# Mutating a minibinder against a sarcoplasmic calcium-binding protein-like target

The target is the sarcoplasmic calcium-binding protein-like protein from Liolophura japonica.

Target sequence: MDLDMYIQKKWTALFKFANFSQTGKFTFAEAMEYPVQLLRAGKVEHAFVLARAYKKHWDSILEALDKPKDEASVGQDDWVKAQTIVSKQDWYLRELIPTATMAFIDIMDIDKDGTVSFEEWRNYYTMQGVKSEEFIRSTFAKMDSNNDGVISRKEFEHALKVYNSRHEPGNDYSFLYTLD

Starting binder: MEKEEIEKIEKELEKFLDSENLVDEKEVKKIVKKFLKELKNLKGDEAKEKIFELMKKFLTKLFWKIGFPF

All structures and effects on binding described here are computer predictions, not measurements.

## Round 1: M to L at position 1

M to L at binder position 1 is predicted to be tolerated, with essentially no change. Both side chains only graze target R40 from the start of the chain, so there is probably little to gain or lose. The starting design remains the incumbent.

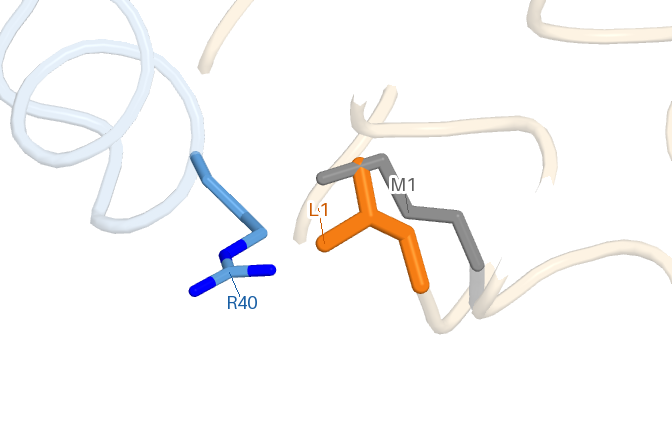
M to L at position 1 beside target R40, with the old side chain gray, the new one orange and target residues blue. These views use one predicted model apiece and draw its polar contacts as dashes; only those that persist from model to model count as bonds in the text.

## Round 2: F to L at position 63, W to K at position 64

This pair is predicted to be severely damaging. On binder helix 3, F63 lies against target F28, F48, A51 and R52, while W64 meets target F28, W58 and D70. L63 retains only A51, and K64 finds no lasting partner. Stripping both rings from an aromatic patch is a plausible cause, though their shares cannot be separated. The incumbent stays.

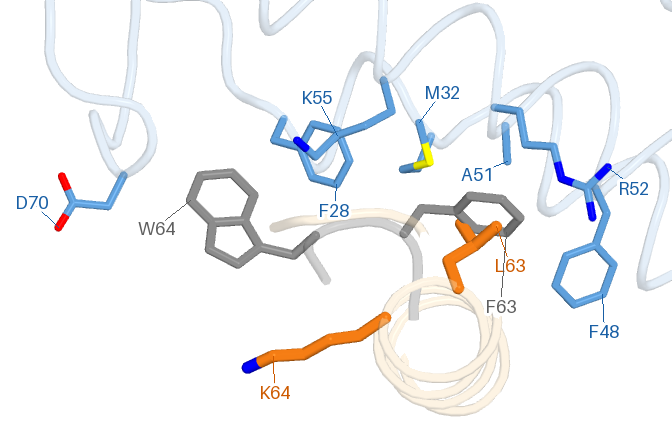
F to L at position 63 and W to K at position 64, with target F28, F48, A51, R52 and D70.

## Round 3: E to Q at position 12

The prediction for this mutation is advantageous. E12, on binder helix 1, simply rests against target V44. Q12 keeps that contact and adds hydrogen bonds to the backbone of target G42 and V44. An amide can donate hydrogen bonds where a carboxylate cannot, which may explain the gain. The Q12 design becomes the incumbent.

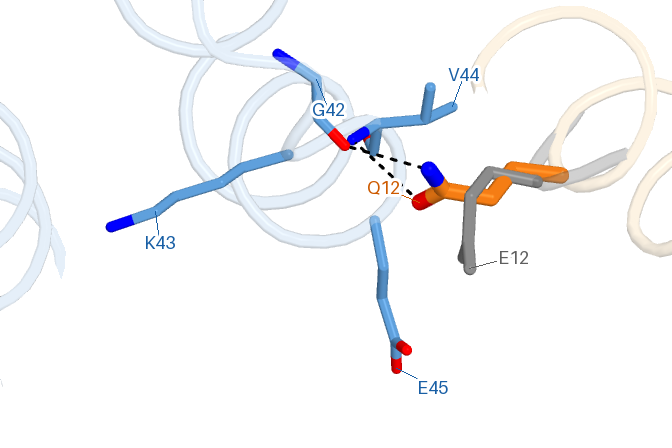
E to Q at position 12, with target G42, K43, V44 and E45.

## Round 4: I to T at position 9

I to T at position 9 is predicted to be highly damaging. Binder I9 leans on target V44 from helix 1, and T9 no longer holds that contact. Threonine is shorter and more polar, so it probably covers the valine poorly. I9 is kept.

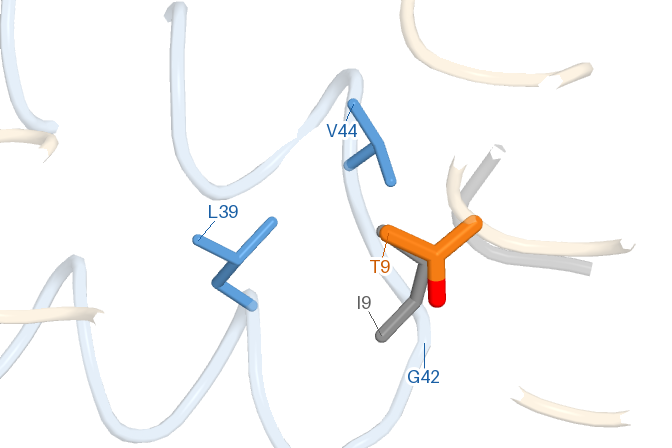
I to T at position 9, with target L39, G42 and V44.

## Round 5: F to W at position 16, M to R at position 55

Together these are predicted to be very damaging. In the incumbent, binder F16 touches target F48, and binder M55 lies across target V36, L39 and R40. The variant cannot be placed reliably, so its contacts are unknown. A larger ring might crowd F48, or the new positive charge might clash with R40. Neither mutation is kept.

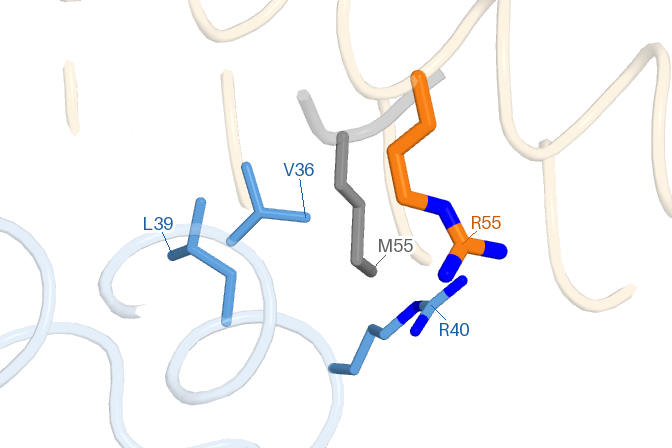
M to R at position 55, with target V36, L39 and R40.

## Round 6: T to Y at position 60

Tyrosine here is predicted to be strongly damaging. T60, on binder helix 3, sits against target F28 and A29, whereas Y60 meets A29, M32 and V36. The binder shifts: its F16 gains target V49, but its M55 leaves target V36 and its Q12 loses the hydrogen bond to target G42. The ring seems too bulky for the original fit, and T60 stays.

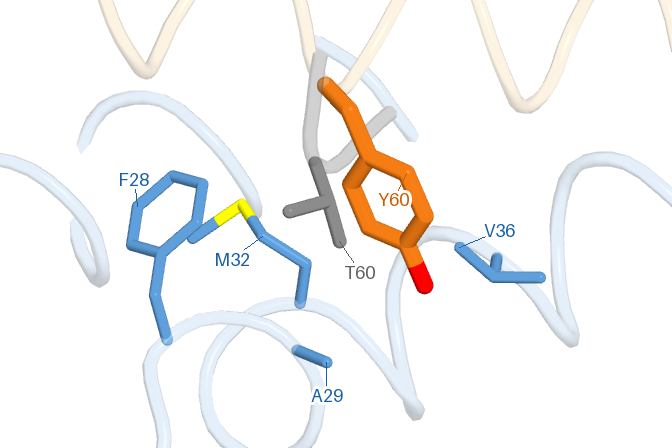
T to Y at position 60, with target F28, A29, M32 and V36.

## Round 7: L to M at position 59, F to Q at position 63

The predicted effect is heavily damaging. Binder L59 nestles among target M32, P35, V36, L39 and F48, one helical turn from binder F63. With both replaced, no trustworthy binding arrangement emerges. A polar glutamine looks ill-suited to this greasy surface, but the methionine may contribute too. The incumbent holds.

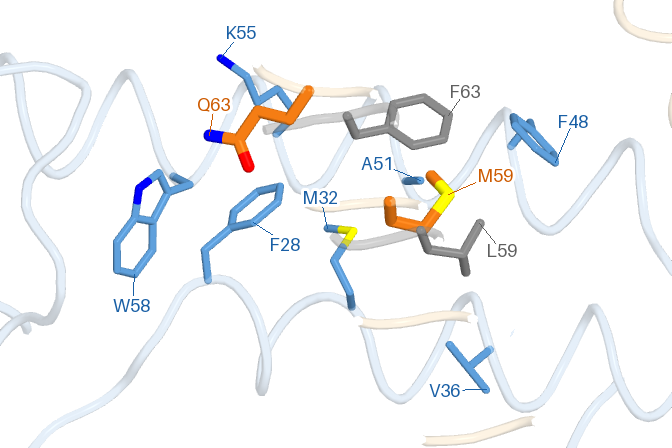
L to M at position 59 and F to Q at position 63, with target F28, M32, V36, F48 and A51.

## Round 8: Q to L at position 12, F to P at position 63

This combination is predicted to be severely damaging, and the binder's placement becomes uncertain. Leucine cannot make the hydrogen bonds that binder Q12 offers the target backbone at G42 and V44. Proline removes the binder's F63 ring and tends to disrupt helices. Either could be responsible, and both are dropped.

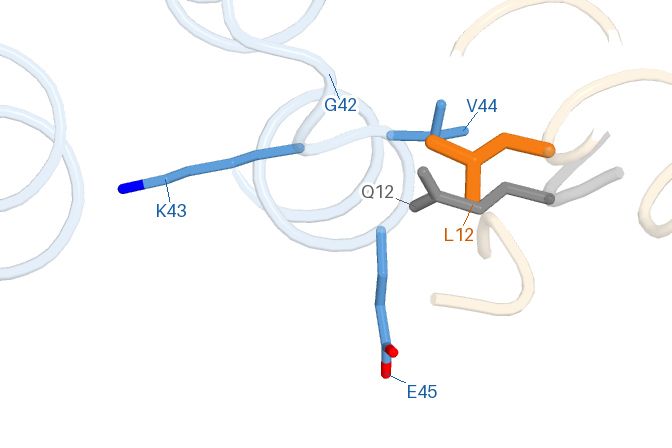
Q to L at position 12, with the variant laid onto the earlier design's pose beside target G42, K43, V44 and E45.

## Round 9: W to F at position 64, P to K at position 69

These two are predicted to be advantageous. Binder F64 keeps the tryptophan's contacts with target F28, W58 and D70 and adds E71 and A72. Position 69, in the binder's tail, has no stable target contact as either proline or lysine. Its neighbours do change partners: binder F68 trades target R52 for F48, and binder F70 gains target V49.

The smaller ring may fit better, or losing the proline may let the tail settle, but neither mutation is tested alone. Both join Q12 in the new incumbent.

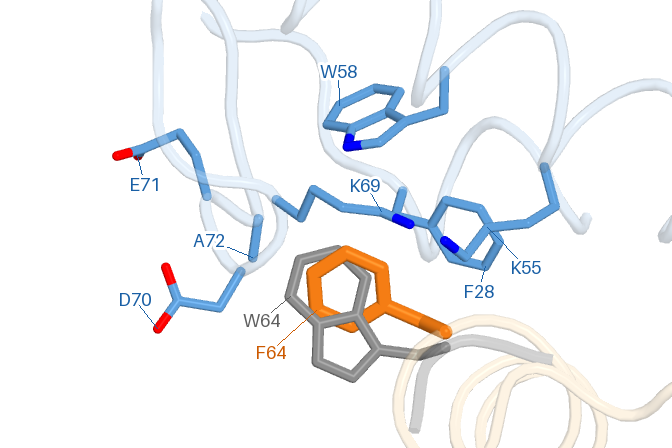
W to F at position 64, with target F28, W58, D70, E71 and A72.

## Round 10: F to Y at position 52, M to L at position 55

The pair is predicted to be very damaging. On helix 3, binder Y52 keeps the phenylalanine's contacts with target E33 and V36 and adds a hydrogen bond to E33. Binder L55 retains target L39 and R40 but loses V36. On helix 1, Q12 loses its hydrogen bonds to the target backbone and L13 leaves target V44. The new bond apparently cannot offset these losses, so the incumbent stands.

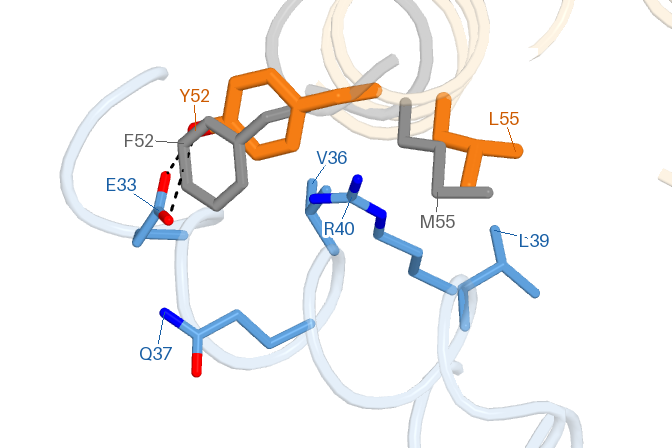
F to Y at position 52 and M to L at position 55, with target E33, V36, L39 and R40.

## Round 11: F to M at position 63

Methionine at position 63 is predicted to be strongly damaging. Binder M63 keeps target F28 and A51 and gains M32, but gives up F48 and R52. Binder Q12 also loses its hydrogen bonds to the target. This single mutation suggests that hydrophobicity is not enough and that the site favors a broad, flat ring. F63 stays.

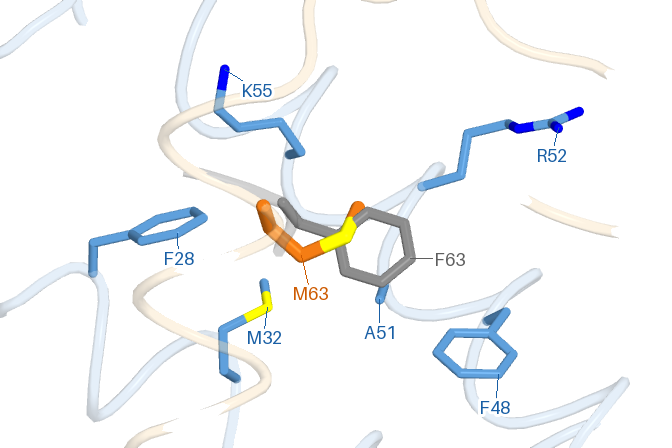
F to M at position 63, with target F28, M32, F48, A51 and R52.

## Round 12: E to L at position 5, F to I at position 68

A highly damaging result is predicted. Binder E5 has no regular target partner, and L5 merely brushes target L39 and V44. In the tail, binder F68 touches target F48, while I68 meets R52 instead. Binder Q12 gains contacts with target E45 and F48 but loses its hydrogen bonds. Either mutation might unsettle the fit, and neither is carried forward.

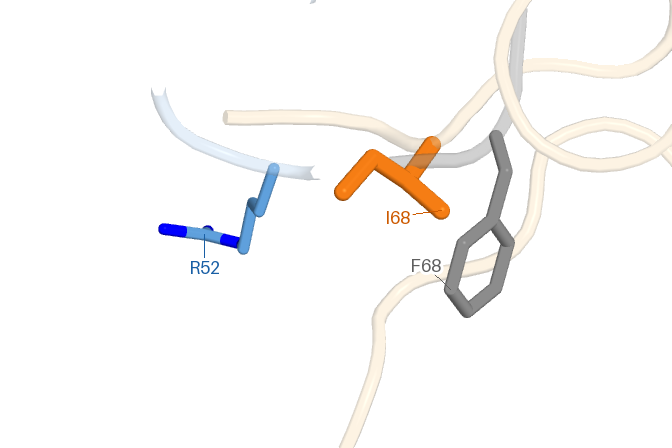
F to I at position 68 beside target R52, with the old binder laid onto the new pose.

## Round 13: I to G at position 9, F to L at position 70

These mutations are predicted to be severely damaging. Binder G9 hardly reaches target V44, and glycine also tends to weaken helices. Binder F70 covers target F48, V49 and R52 and hydrogen-bonds to R52 through its own backbone, whereas L70 only skims target R52 and K56. Hydrophobic contact is lost near both ends of the binder, so the blame cannot be assigned to one. The incumbent is unchanged.

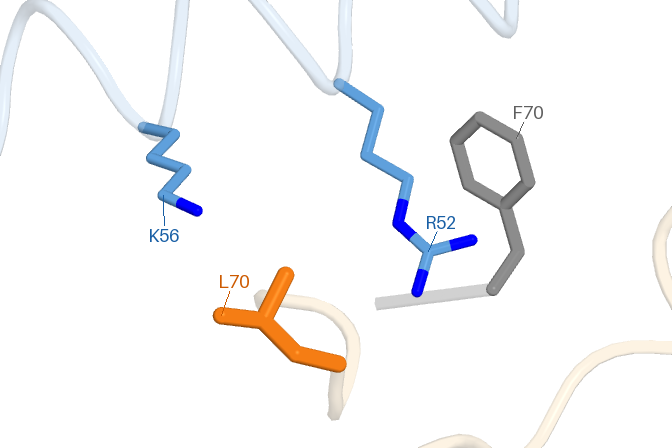
F to L at position 70 near target R52 and K56, with the old binder laid onto the new pose.

## Round 14: K to R at position 8

K to R at position 8 is predicted to be tolerated, making no real difference. Binder K8, on helix 1, has only glancing contact with target A41 and G42, and R8 has none that persists. The charge is preserved and the position seems peripheral. The incumbent keeps K8.

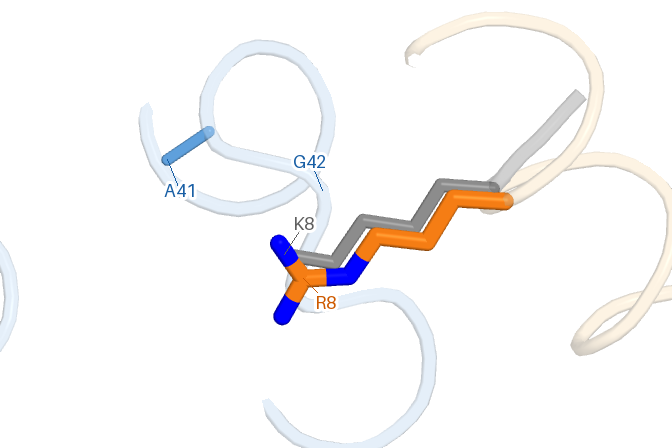
K to R at position 8, with target A41 and G42.

## Round 15: K to I at position 48, L to P at position 59

The double mutation is predicted to be heavily damaging, leaving no dependable model of the complex. Binder K48 only grazes target R40, while binder L59 fills the hydrophobic patch around target M32, V36 and L39. A proline within helix 3 is the likelier culprit, though it is not isolated here. Both are discarded.

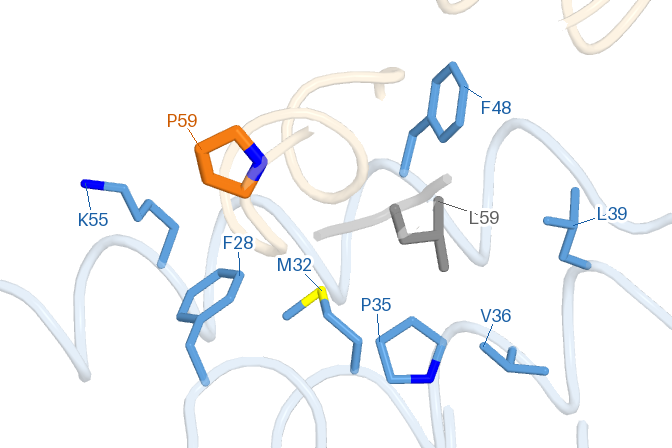
L to P at position 59, with the variant laid onto the earlier design's pose among target M32, P35, V36, L39 and F48.

## Round 16: L to I at position 13

This swap is predicted to be damaging. Binder L13 bridges target V44 and F48 from helix 1, but I13 touches only F48. Binder F16 also leaves target V44, and binder F68 and F70 leave target F48. Isoleucine branches closer to the backbone, which probably gives it the wrong shape here. L13 is retained.

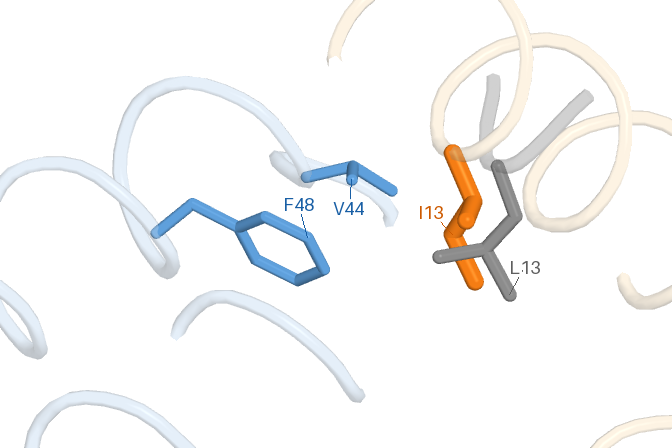
L to I at position 13, with target V44 and F48.

## Round 17: M to L at position 55

On its own, leucine at position 55 is predicted to be very damaging. Binder L55 touches the same target residues as M55, namely V36, L39 and R40, so its own contacts do not explain the result. Elsewhere, binder Q12 loses its hydrogen bond to target V44, and binder F16 loses target V44 and E45. The branched side chain may subtly alter how the helices sit. M55 stays.

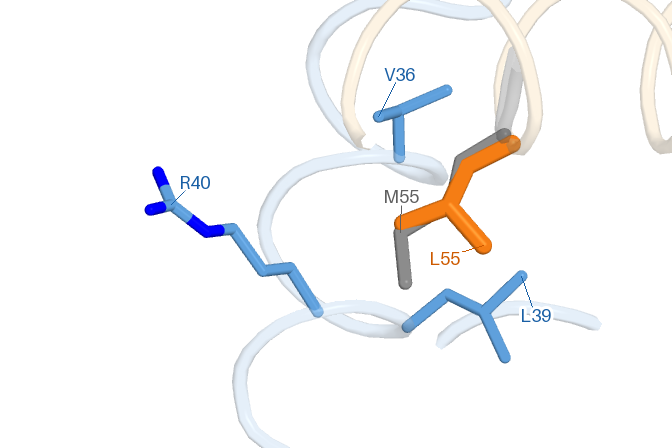
M to L at position 55, with target V36, L39 and R40.

## Round 18: I to V at position 66

Valine is predicted to be tolerated, with a neutral effect. Neither I66 nor V66, on binder helix 3, stays in contact with the target, so trimming the side chain probably costs little. The incumbent is kept.

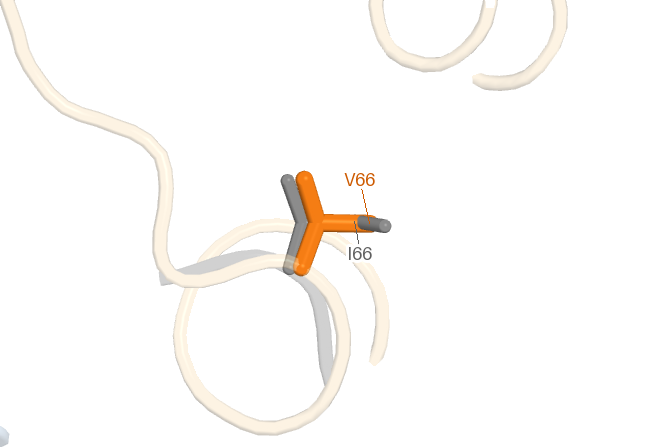
I to V at position 66, with no target residue close enough to be drawn.

## What this target wants from a binder

The best design carries E to Q at position 12, W to F at position 64 and P to K at position 69. It is predicted to bind far better than the start, with a confidently modelled interface.

Final binder: MEKEEIEKIEKQLEKFLDSENLVDEKEVKKIVKKFLKELKNLKGDEAKEKIFELMKKFLTKLFFKIGFKF

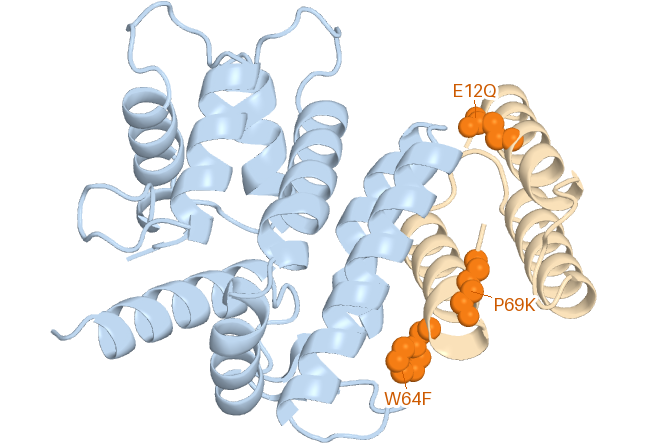
The final complex, with the target pale blue, the binder pale orange and the side chains that differ from the start as orange spheres.

The predictions favor a close hydrophobic fit along binder helix 3. That means an unbranched, uncharged methionine at 55 over target V36, L39 and R40, a compact residue at 60 beside target F28, and phenylalanine at 63 spanning target F28, F48, A51 and R52. Binder L59 sits centrally in this surface, though it is never varied alone. Binder F52, F58 and L62 add further contact, and binder K56 forms a salt bridge with target E33.

On helix 1, the predictions favor I9 and L13 against target V44, with F16 alongside and a hydrogen-bond donor, Q12, facing the target backbone at G42 and V44. At the other end, they favor F64 together with K69, an arrangement in which binder F68 and F70 both reach target F48.

Conservative swaps at binder positions 1, 8 and 66 appear neutral. The changes to avoid, by these predictions, are shrinking position 9, adding bulk at 60, replacing the ring at 63 and probably putting proline into helix 3. Even mild-looking hydrophobic swaps at 13 and 55 are predicted to weaken binding.